Designing a minibinder against the putative esterase YcpF

Our target is the putative esterase YcpF, of the UPF0227 family, from Flavobacteriaceae.

Target sequence: MALNNVLYIHGFNSGKGKKVTTLQNEGYTVFCPQLKNNVKEDLLTLENLIKKENIQSIIGTSLGGYYGLILSQFFKQKDYYLINPSYKPYITLKKHLGETLENFKTSEKFKVNKEFIEGLKEVQPEIKNVPLAVINFYIGTNDEVLDYKEFTNDLLSLQKPLNIFKEQQDHRFQDISLVVKHLNKKQ

Starting binder sequence: MTRRERLDRERRRLGLSAGFVAFGAARVLARLRRRELGPDAPDSEVDRARPRSEEEYLDLAFAFLDAYARVRARGIDPGDDLDVLDD

Backbone model:
């Protein structure tokens, strides 16, 4: 039987990597577009893929997790797997404003600009509107980049059932075996 | 009351965040650009479009809210709506 198609949303300053290969080795067809750091354009790219490729499973890491939260409000009948999701990237990425960063995967350069930071803030979700029932959250408790506690506390404050899975992993969250287990179960 | 204030009141009445409406407006603009440029235009040219003014943004946002309300009344997921601009 054919497996559901997967959309993988990579994090800031990153791209296709080992996690996509892991998913492909499990037999999944994985779409992982290289995002261009134009917030609304990137969200439209992701939306177009979800429709065009009949995506059922959305995996997002860090900034890709933030995009996953936004997309979940528009596609409430998909399954979401959000790994070390960024909660307020317009705050946490602000320290890079004016810096030129080399992409970890493509070596392309991007100057972090006010337009990108403001674009992130403009599309921010209100957590009470996120369809929590269709989202699994995977939290690396040793995450050295993001402090997950504000996010998880805000989720808990809604007093709704939550799918939060904590593991002793860093920001990279290299071992996605639990994500794969949960993804396989939805097939 | 300003147009911006009316927009905020309407989105709150519908239970929508400002961010949801902001991306909704971007979807409307992209569809308008697709109609203008044709079905074969590159997605990047369509999806890169931005409102040229606050008034153009508000036009797009209100168009989105109107379409959203109709789609929601029909029980269709807004991400799957096919005819946002036909009405």
């Amino acid at each position: 039987m054919a497996l559901n198609n997967v959309l993988y949303i990579h994090g800031f300053n990153s791209g296709k990597g080992k996690k996509v290969t892991t998913l492909q080795n499990e037999g999944y067809t994985v779409f992982c577009p290289q995002l261009k750091n134009n917030v609304k354009e990137d969200l439209l790219t992701l939306e177009n893929l979800i429709k065009k490729e009949n995506i059922q499973s959305i995996i997002g890491t860090s900034l890709g997790g933030y995009y996953g939260l936004i997309l979940s409000q528009f596609f409430k009948q998909k399954d979401y797997y959000l790994i070390n999701p960024s909660y307020k990237p317009y705050i946490t990425l602000k320290k890079h404003l004016g810096e030129t960063l080399e992409n970890f995967k493509t070596s392309e350069k991007f100057k972090v600009n006010k337009e990108f930071i403001e674009g992130l803030k403009e599309v921010q979700p209100e957590i009470k509107n996120v369809p929590l029932a269709v989202i699994n959250f995977y939290i690396g408790t040793n995450d050295e980049v993001l402090d997950y506690k504000e996010f998880t506390n805000d989720l808990l404050s809604l007093q709704k059932p939550l799918n939060i899975f904590k593991e002793q992993q860093d920001h990279r969250f290299q071992d996605i075996s639990l994500v794969v287990k949960h993804l396989n179960k939805k097939q | 009351m300003t147009r911006r204030e009316r927009l905020d009141r309407e989105r709150r009445r519908l239970g929508l965040s400002a961010g949801f409406v902001a991306f909704g407006a971007a979807r409307v603009l992209a569809r308008l650009r697709r109609r203008e440029l044709g079905p074969d235009a590159p997605d990047s040219e369509v999806d890169r479009a931005r409102p040229r003014s606050e008034e153009e943004y508000l036009d797009l946002a209100f168009a989105f809210l109107d379409a959203y309300a109709r789609v929601r009344a029909r029980g269709i997921d807004p991400g799957d709506d096919l005819d946002v601009l036909d009405d």

Every structure and outcome here is a computed prediction, with no experiment behind it.

We begin with A26Q, which comes out far behind the starting design in the prediction. A26, on the binder's second helix, rests against the target's K40. With glutamine there, the binder cannot be placed with confidence. Perhaps a spot that suits a methyl group is awkward for a longer, polar side chain.

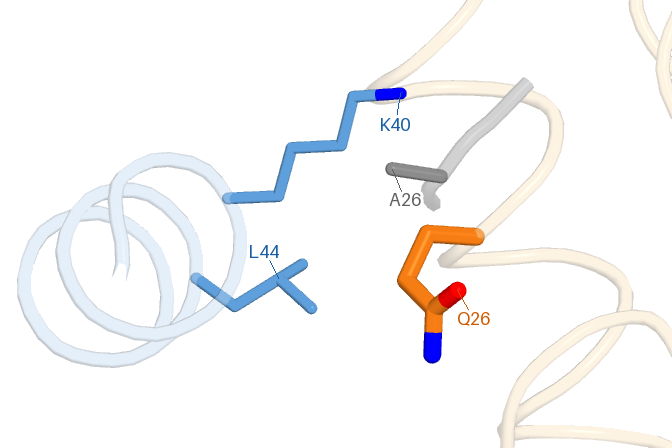
A26Q near target K40 and L44, with the old side chain gray, the new one orange and target residues blue. Here and below, any dashes link polar atoms that lie close in one sampled model; the text goes by what most predictions agree on, which may be fewer bonds.

Next is R48E, on the third helix, and it too falls far behind. The arginine forms a salt bridge with the target's E41, while the mutant has no reliable placement. Reversing the charge would put one acid beside another, so repulsion is a plausible cause.

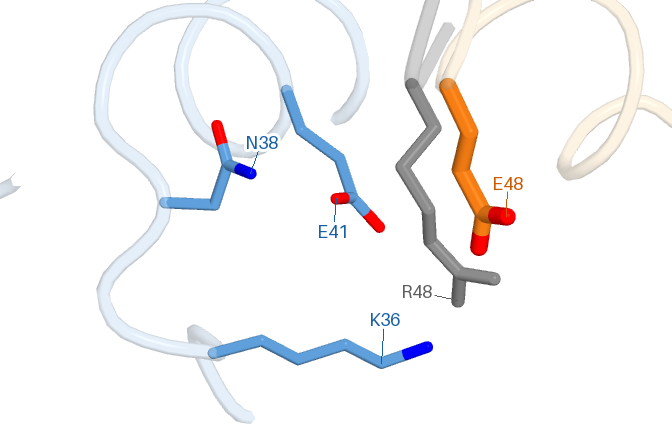
R48E with target K36, N38 and E41.

The loop substitution D77W lands far behind in the prediction. D77 hydrogen-bonds to the backbone of target K76, and with tryptophan no convincing complex emerges. A bulky indole cannot accept a hydrogen bond as a carboxylate does, which may leave this loop unanchored.

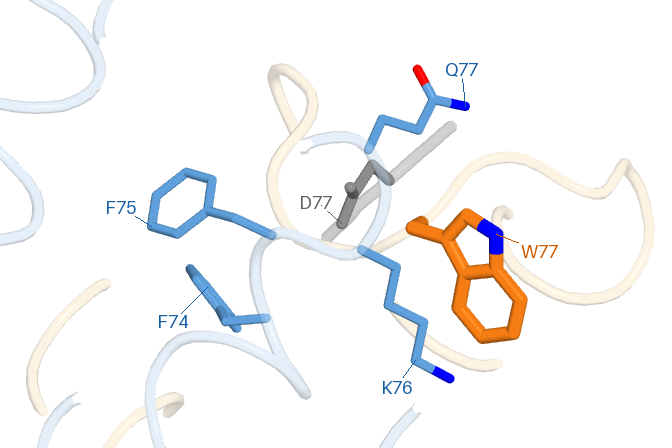
D77W beside target F74, F75, K76 and Q77.

Now take A22V/L82V, which comes out ahead. On the second helix, V22 leans against target E122 as alanine does, with more nonpolar surface to offer. Position 82, on the fifth helix, has no persistent target contact either way. Elsewhere, binder D43 and D77 gain salt bridges to target K52 and K76, respectively, while binder D47 loses its packing against target E41. We cannot credit either substitution alone. Both enter the parent sequence, the best design so far, on which each new mutant is built.

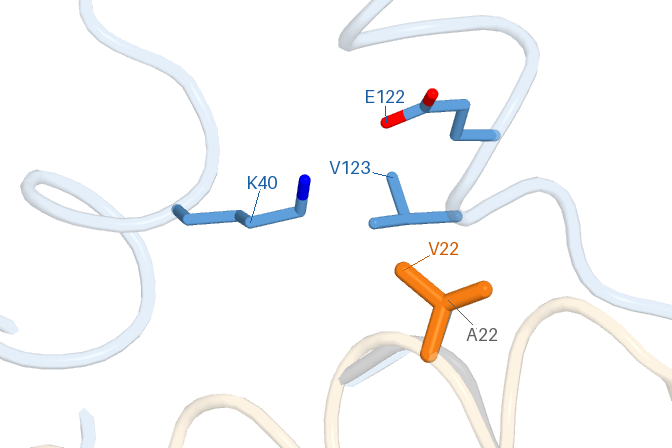
A22V among target K40, E122 and V123.

With S17R/G19K, the prediction puts the mutant far behind the parent sequence. The binder's loop residue S17 lies against target E126, and its G19, on the second helix, just grazes target E122, V123 and Q124. Positive charges look attractive near those glutamates, yet the binder's position becomes uncertain. Either long side chain may lack room.

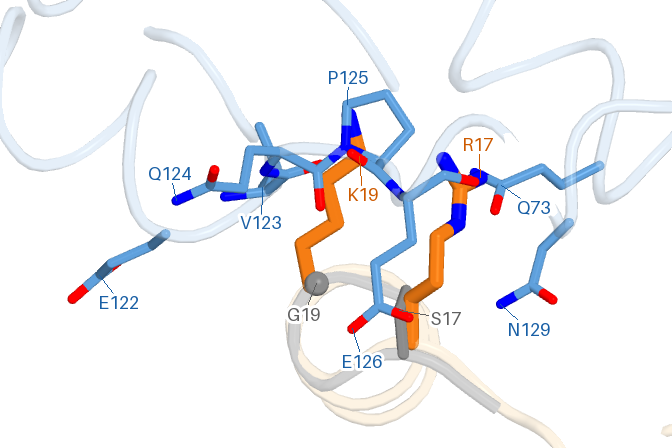
S17R/G19K laid onto the parent's pose, near target E122, V123, Q124 and E126.

D83S, on the fifth helix, comes out ahead in the prediction. The aspartate forms a salt bridge with target K51 but also sits near the negative charge of target E47. Serine gives up both, and binder V82 now settles against target F74 and F75. Relief of repulsion and the new hydrophobic packing seem to outweigh the lost bridge, even though binder R48 now approaches the like-charged target K36. We keep D83S.

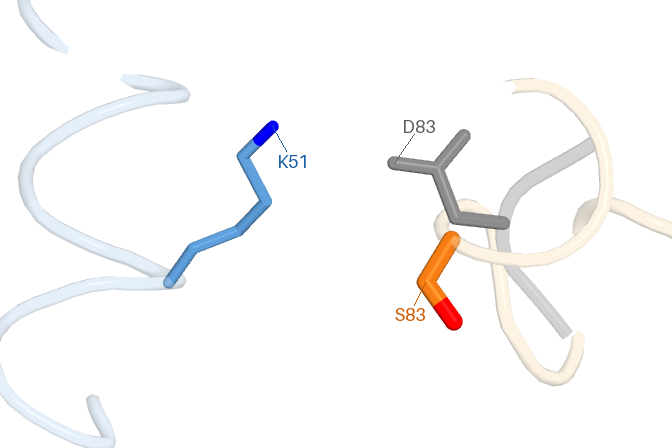
D83S beside target K51.

Returning to the loop, D77N falls behind the new parent sequence. Aspartate lies against target K76 and pairs with its charge, whereas asparagine only brushes it. The backbone hydrogen bond from binder G79 to target K76 also disappears, as does the contact of binder V82 with target F75. Since the two side chains are similar in shape, the charge probably helps hold this stretch in place.

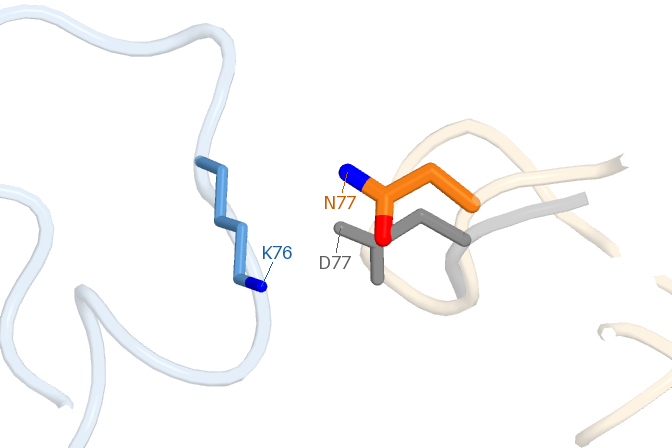
D77N next to target K76.

What about S17R alone? It comes out far behind. Where serine sits against target E126, arginine leaves the binder without a dependable position. This substitution is therefore damaging in the prediction even without G19K, and a nearby acid is evidently no guarantee that arginine will fit.

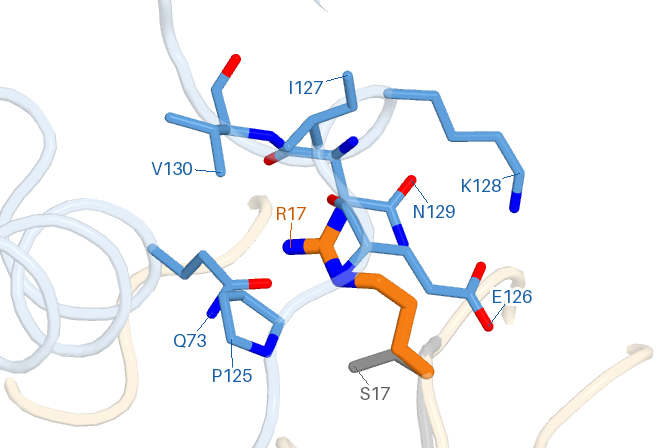
S17R overlaid on the parent's pose, with target residues including Q73, E126 and N129.

The pair L16F/F20E also ends up far behind, with no trustworthy model of the complex. The binder's loop residue L16 makes only glancing contact with target N129, while its F20, on the second helix, nestles against target Q73 and F74. Putting a charge against that aromatic surface could be costly, though we cannot separate it from the effect of L16F.

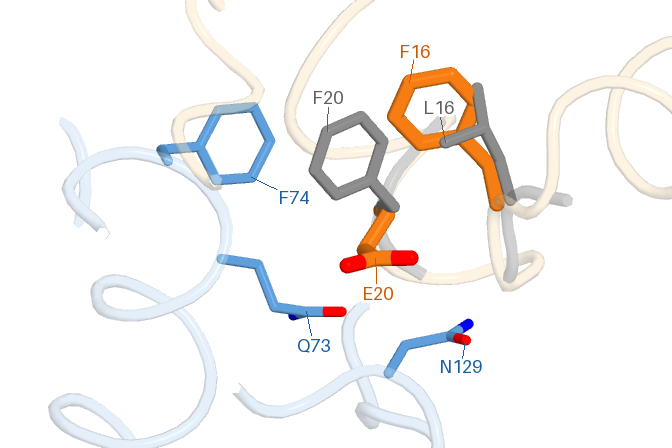
L16F/F20E laid onto the parent's pose, near target Q73, F74 and N129.

F20W keeps an aromatic ring at that position and comes out far behind in the prediction. Tryptophan still meets target Q73 and F74, but binder R27 and F64 both lose their contact with F74. New interactions, including a salt bridge from binder R11 to target E126, do not compensate. The larger ring may disturb how its neighbors gather around the target's phenylalanine.

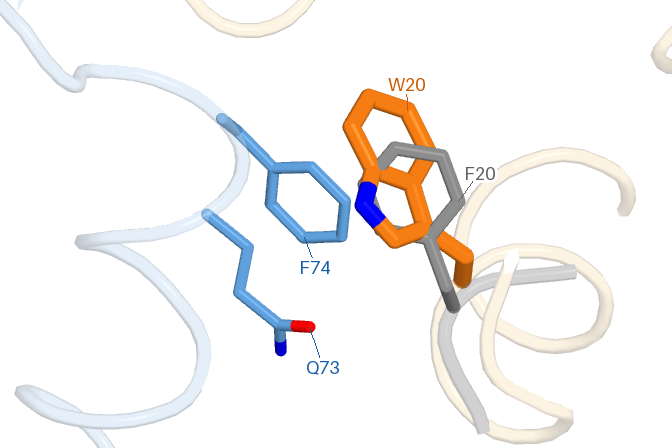
F20W against target Q73 and F74.

Further along that helix, V22W finishes far behind the parent sequence. Valine here touches target K40 and E122, and the tryptophan mutant cannot be positioned reliably. The likely reading is that a space suited to alanine or valine cannot take an indole.

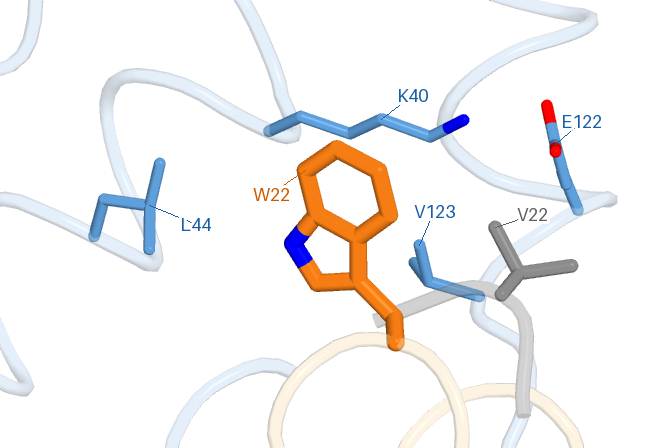
V22W with target K40, L44, E122 and V123.

The prediction places S17Q far behind as well. Glutamine keeps the contact with target E126, adds a hydrogen bond to its backbone and reaches target F74. But the whole binder shifts. Despite some gains elsewhere, binder F20, V22 and A26 lose their respective contacts with target Q73, E122 and K40. Together with S17R, this suggests that position 17 must stay small for the second helix to keep its seat.

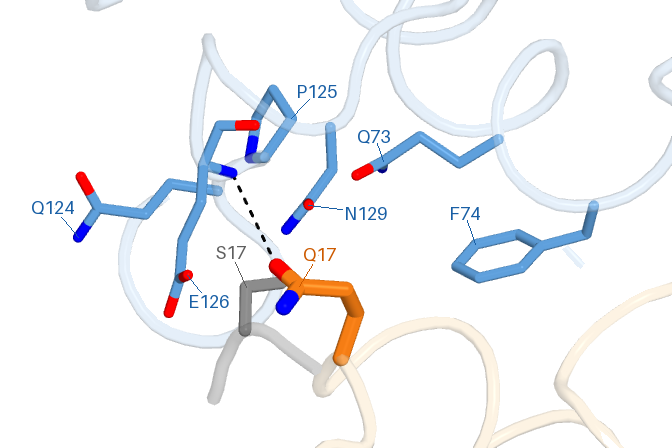
S17Q among target residues including Q73, F74 and E126.

V22R/D47Y comes out behind. Arginine keeps valine's contact with target E122, without forming a salt bridge, and loses the one with target K40. On the third helix, tyrosine spreads over target E41, L44 and T45, whereas aspartate touches L44 and hydrogen-bonds to target N48. Binder F64 also leaves target F74, while binder G79 gains a backbone bond to target F75. Losing the bond to N48 may matter, but either substitution could be responsible.

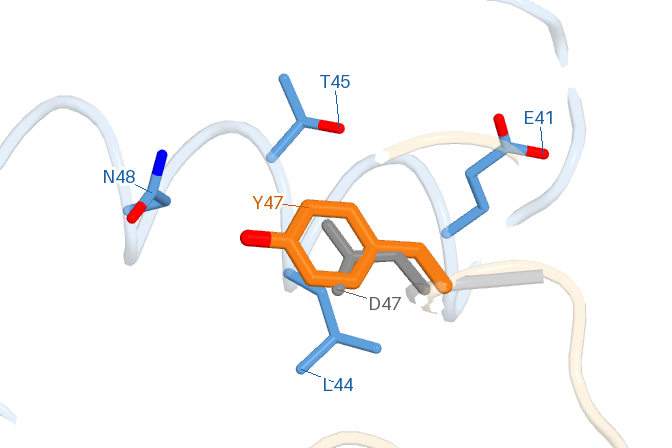
D47Y alongside target E41, L44, T45 and N48.

The loop substitution G79N moves ahead in the prediction. Asparagine preserves glycine's backbone hydrogen bond with target K76 and uses its side chain to bond to the backbone of target Q73. Its neighbor in the binder, D80, trades a hydrogen bond to target Q77 for a backbone bond and a salt bridge with K76. This polar network apparently outweighs binder F64 leaving target F74 and binder R50 nearing the positive target K40. G79N joins the parent sequence.

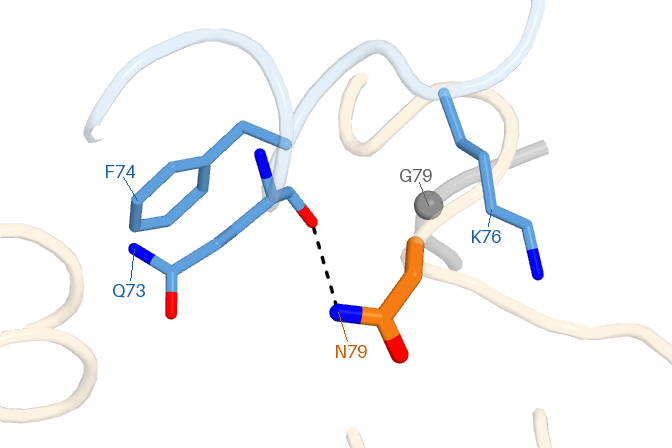
G79N with target Q73, F74 and K76.

Against that parent sequence, V22P comes out far behind. Valine rests on target E122, and with proline the complex has no well-defined arrangement. Proline lacks a backbone amide hydrogen and restricts the chain's geometry, so it may distort the second helix.

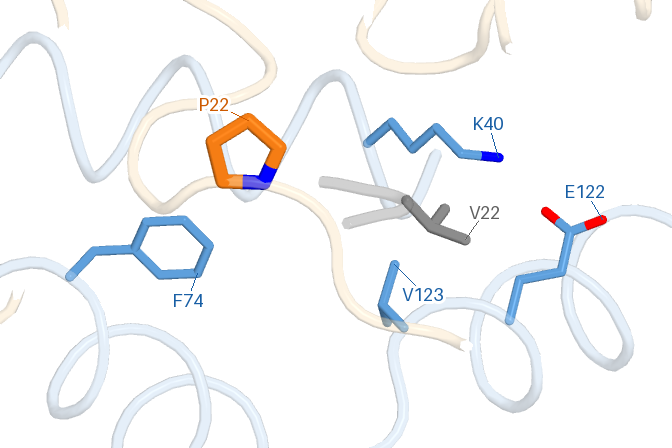
V22P superimposed on the parent's pose, near target K40, F74, E122 and V123.

A26L/R50K falls behind in the prediction. Leucine, like alanine, touches target K40. In the loop, lysine retains arginine's salt bridge to target E115 and avoids the close approach to K40, but drops the hydrogen bond to target N38. Binder G15 also loses its backbone hydrogen bond to target N129. The cost could lie in those missing bonds or in leucine's bulk, and the pair does not tell us which.

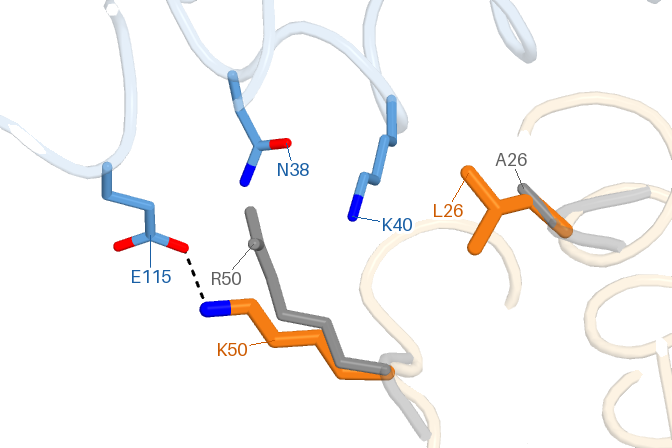
A26L/R50K with target N38, K40 and E115.

The best design overall thus carries A22V/G79N/L82V/D83S. It comes out far ahead of the start in the prediction, with a confidently modelled interface.

Final binder sequence: MTRRERLDRERRRLGLSAGFVVFGAARVLARLRRRELGPDAPDSEVDRARPRSEEEYLDLAFAFLDAYARVRARGIDPNDDVSVLDD

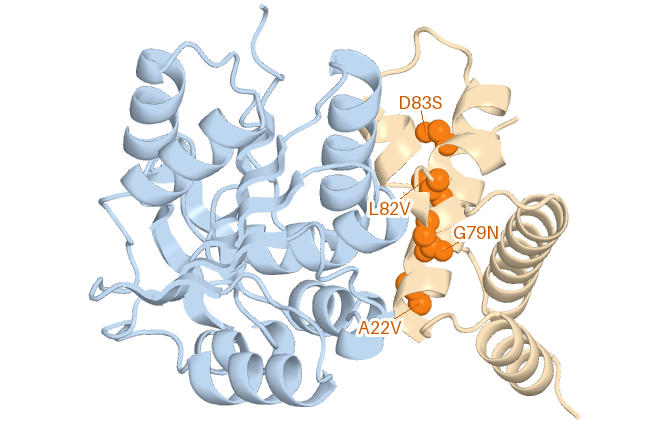
The whole final complex, with the target pale blue, the binder pale orange and the side chains of A22V/G79N/L82V/D83S as orange spheres.

So what does this target want? The predictions favor a closely fitted second helix, with binder F20, F23 and A30 covering the hydrophobic patch made by target L43, L44 and F74, and binder R27 pairing with target E47. Of those binder positions only 20 is varied here, and it prefers phenylalanine. Around this core, compact side chains fare best: serine at 17, valine or alanine at 22, and alanine at 26.

At the edges, the predictions favor matched charges and hydrogen bonds. Binder D43, D47, R50 and D86 meet target K52, N48, E115 and K51, respectively. The binder's late loop does best with a negative charge at 77 and asparagine at 79, which join its D80 in holding the target segment around K76. A neutral serine at binder position 83 goes with V82 lying against target F74 and F75.

What the predictions disfavor in the binder is a long side chain at 17, glutamine at 26, tryptophan at 20, 22 or 77, proline at 22, and a reversed charge at 48. They also caution against judging a substitution by its own contacts alone, since a side chain can gain contacts while the design falls behind, or give them up while it moves ahead.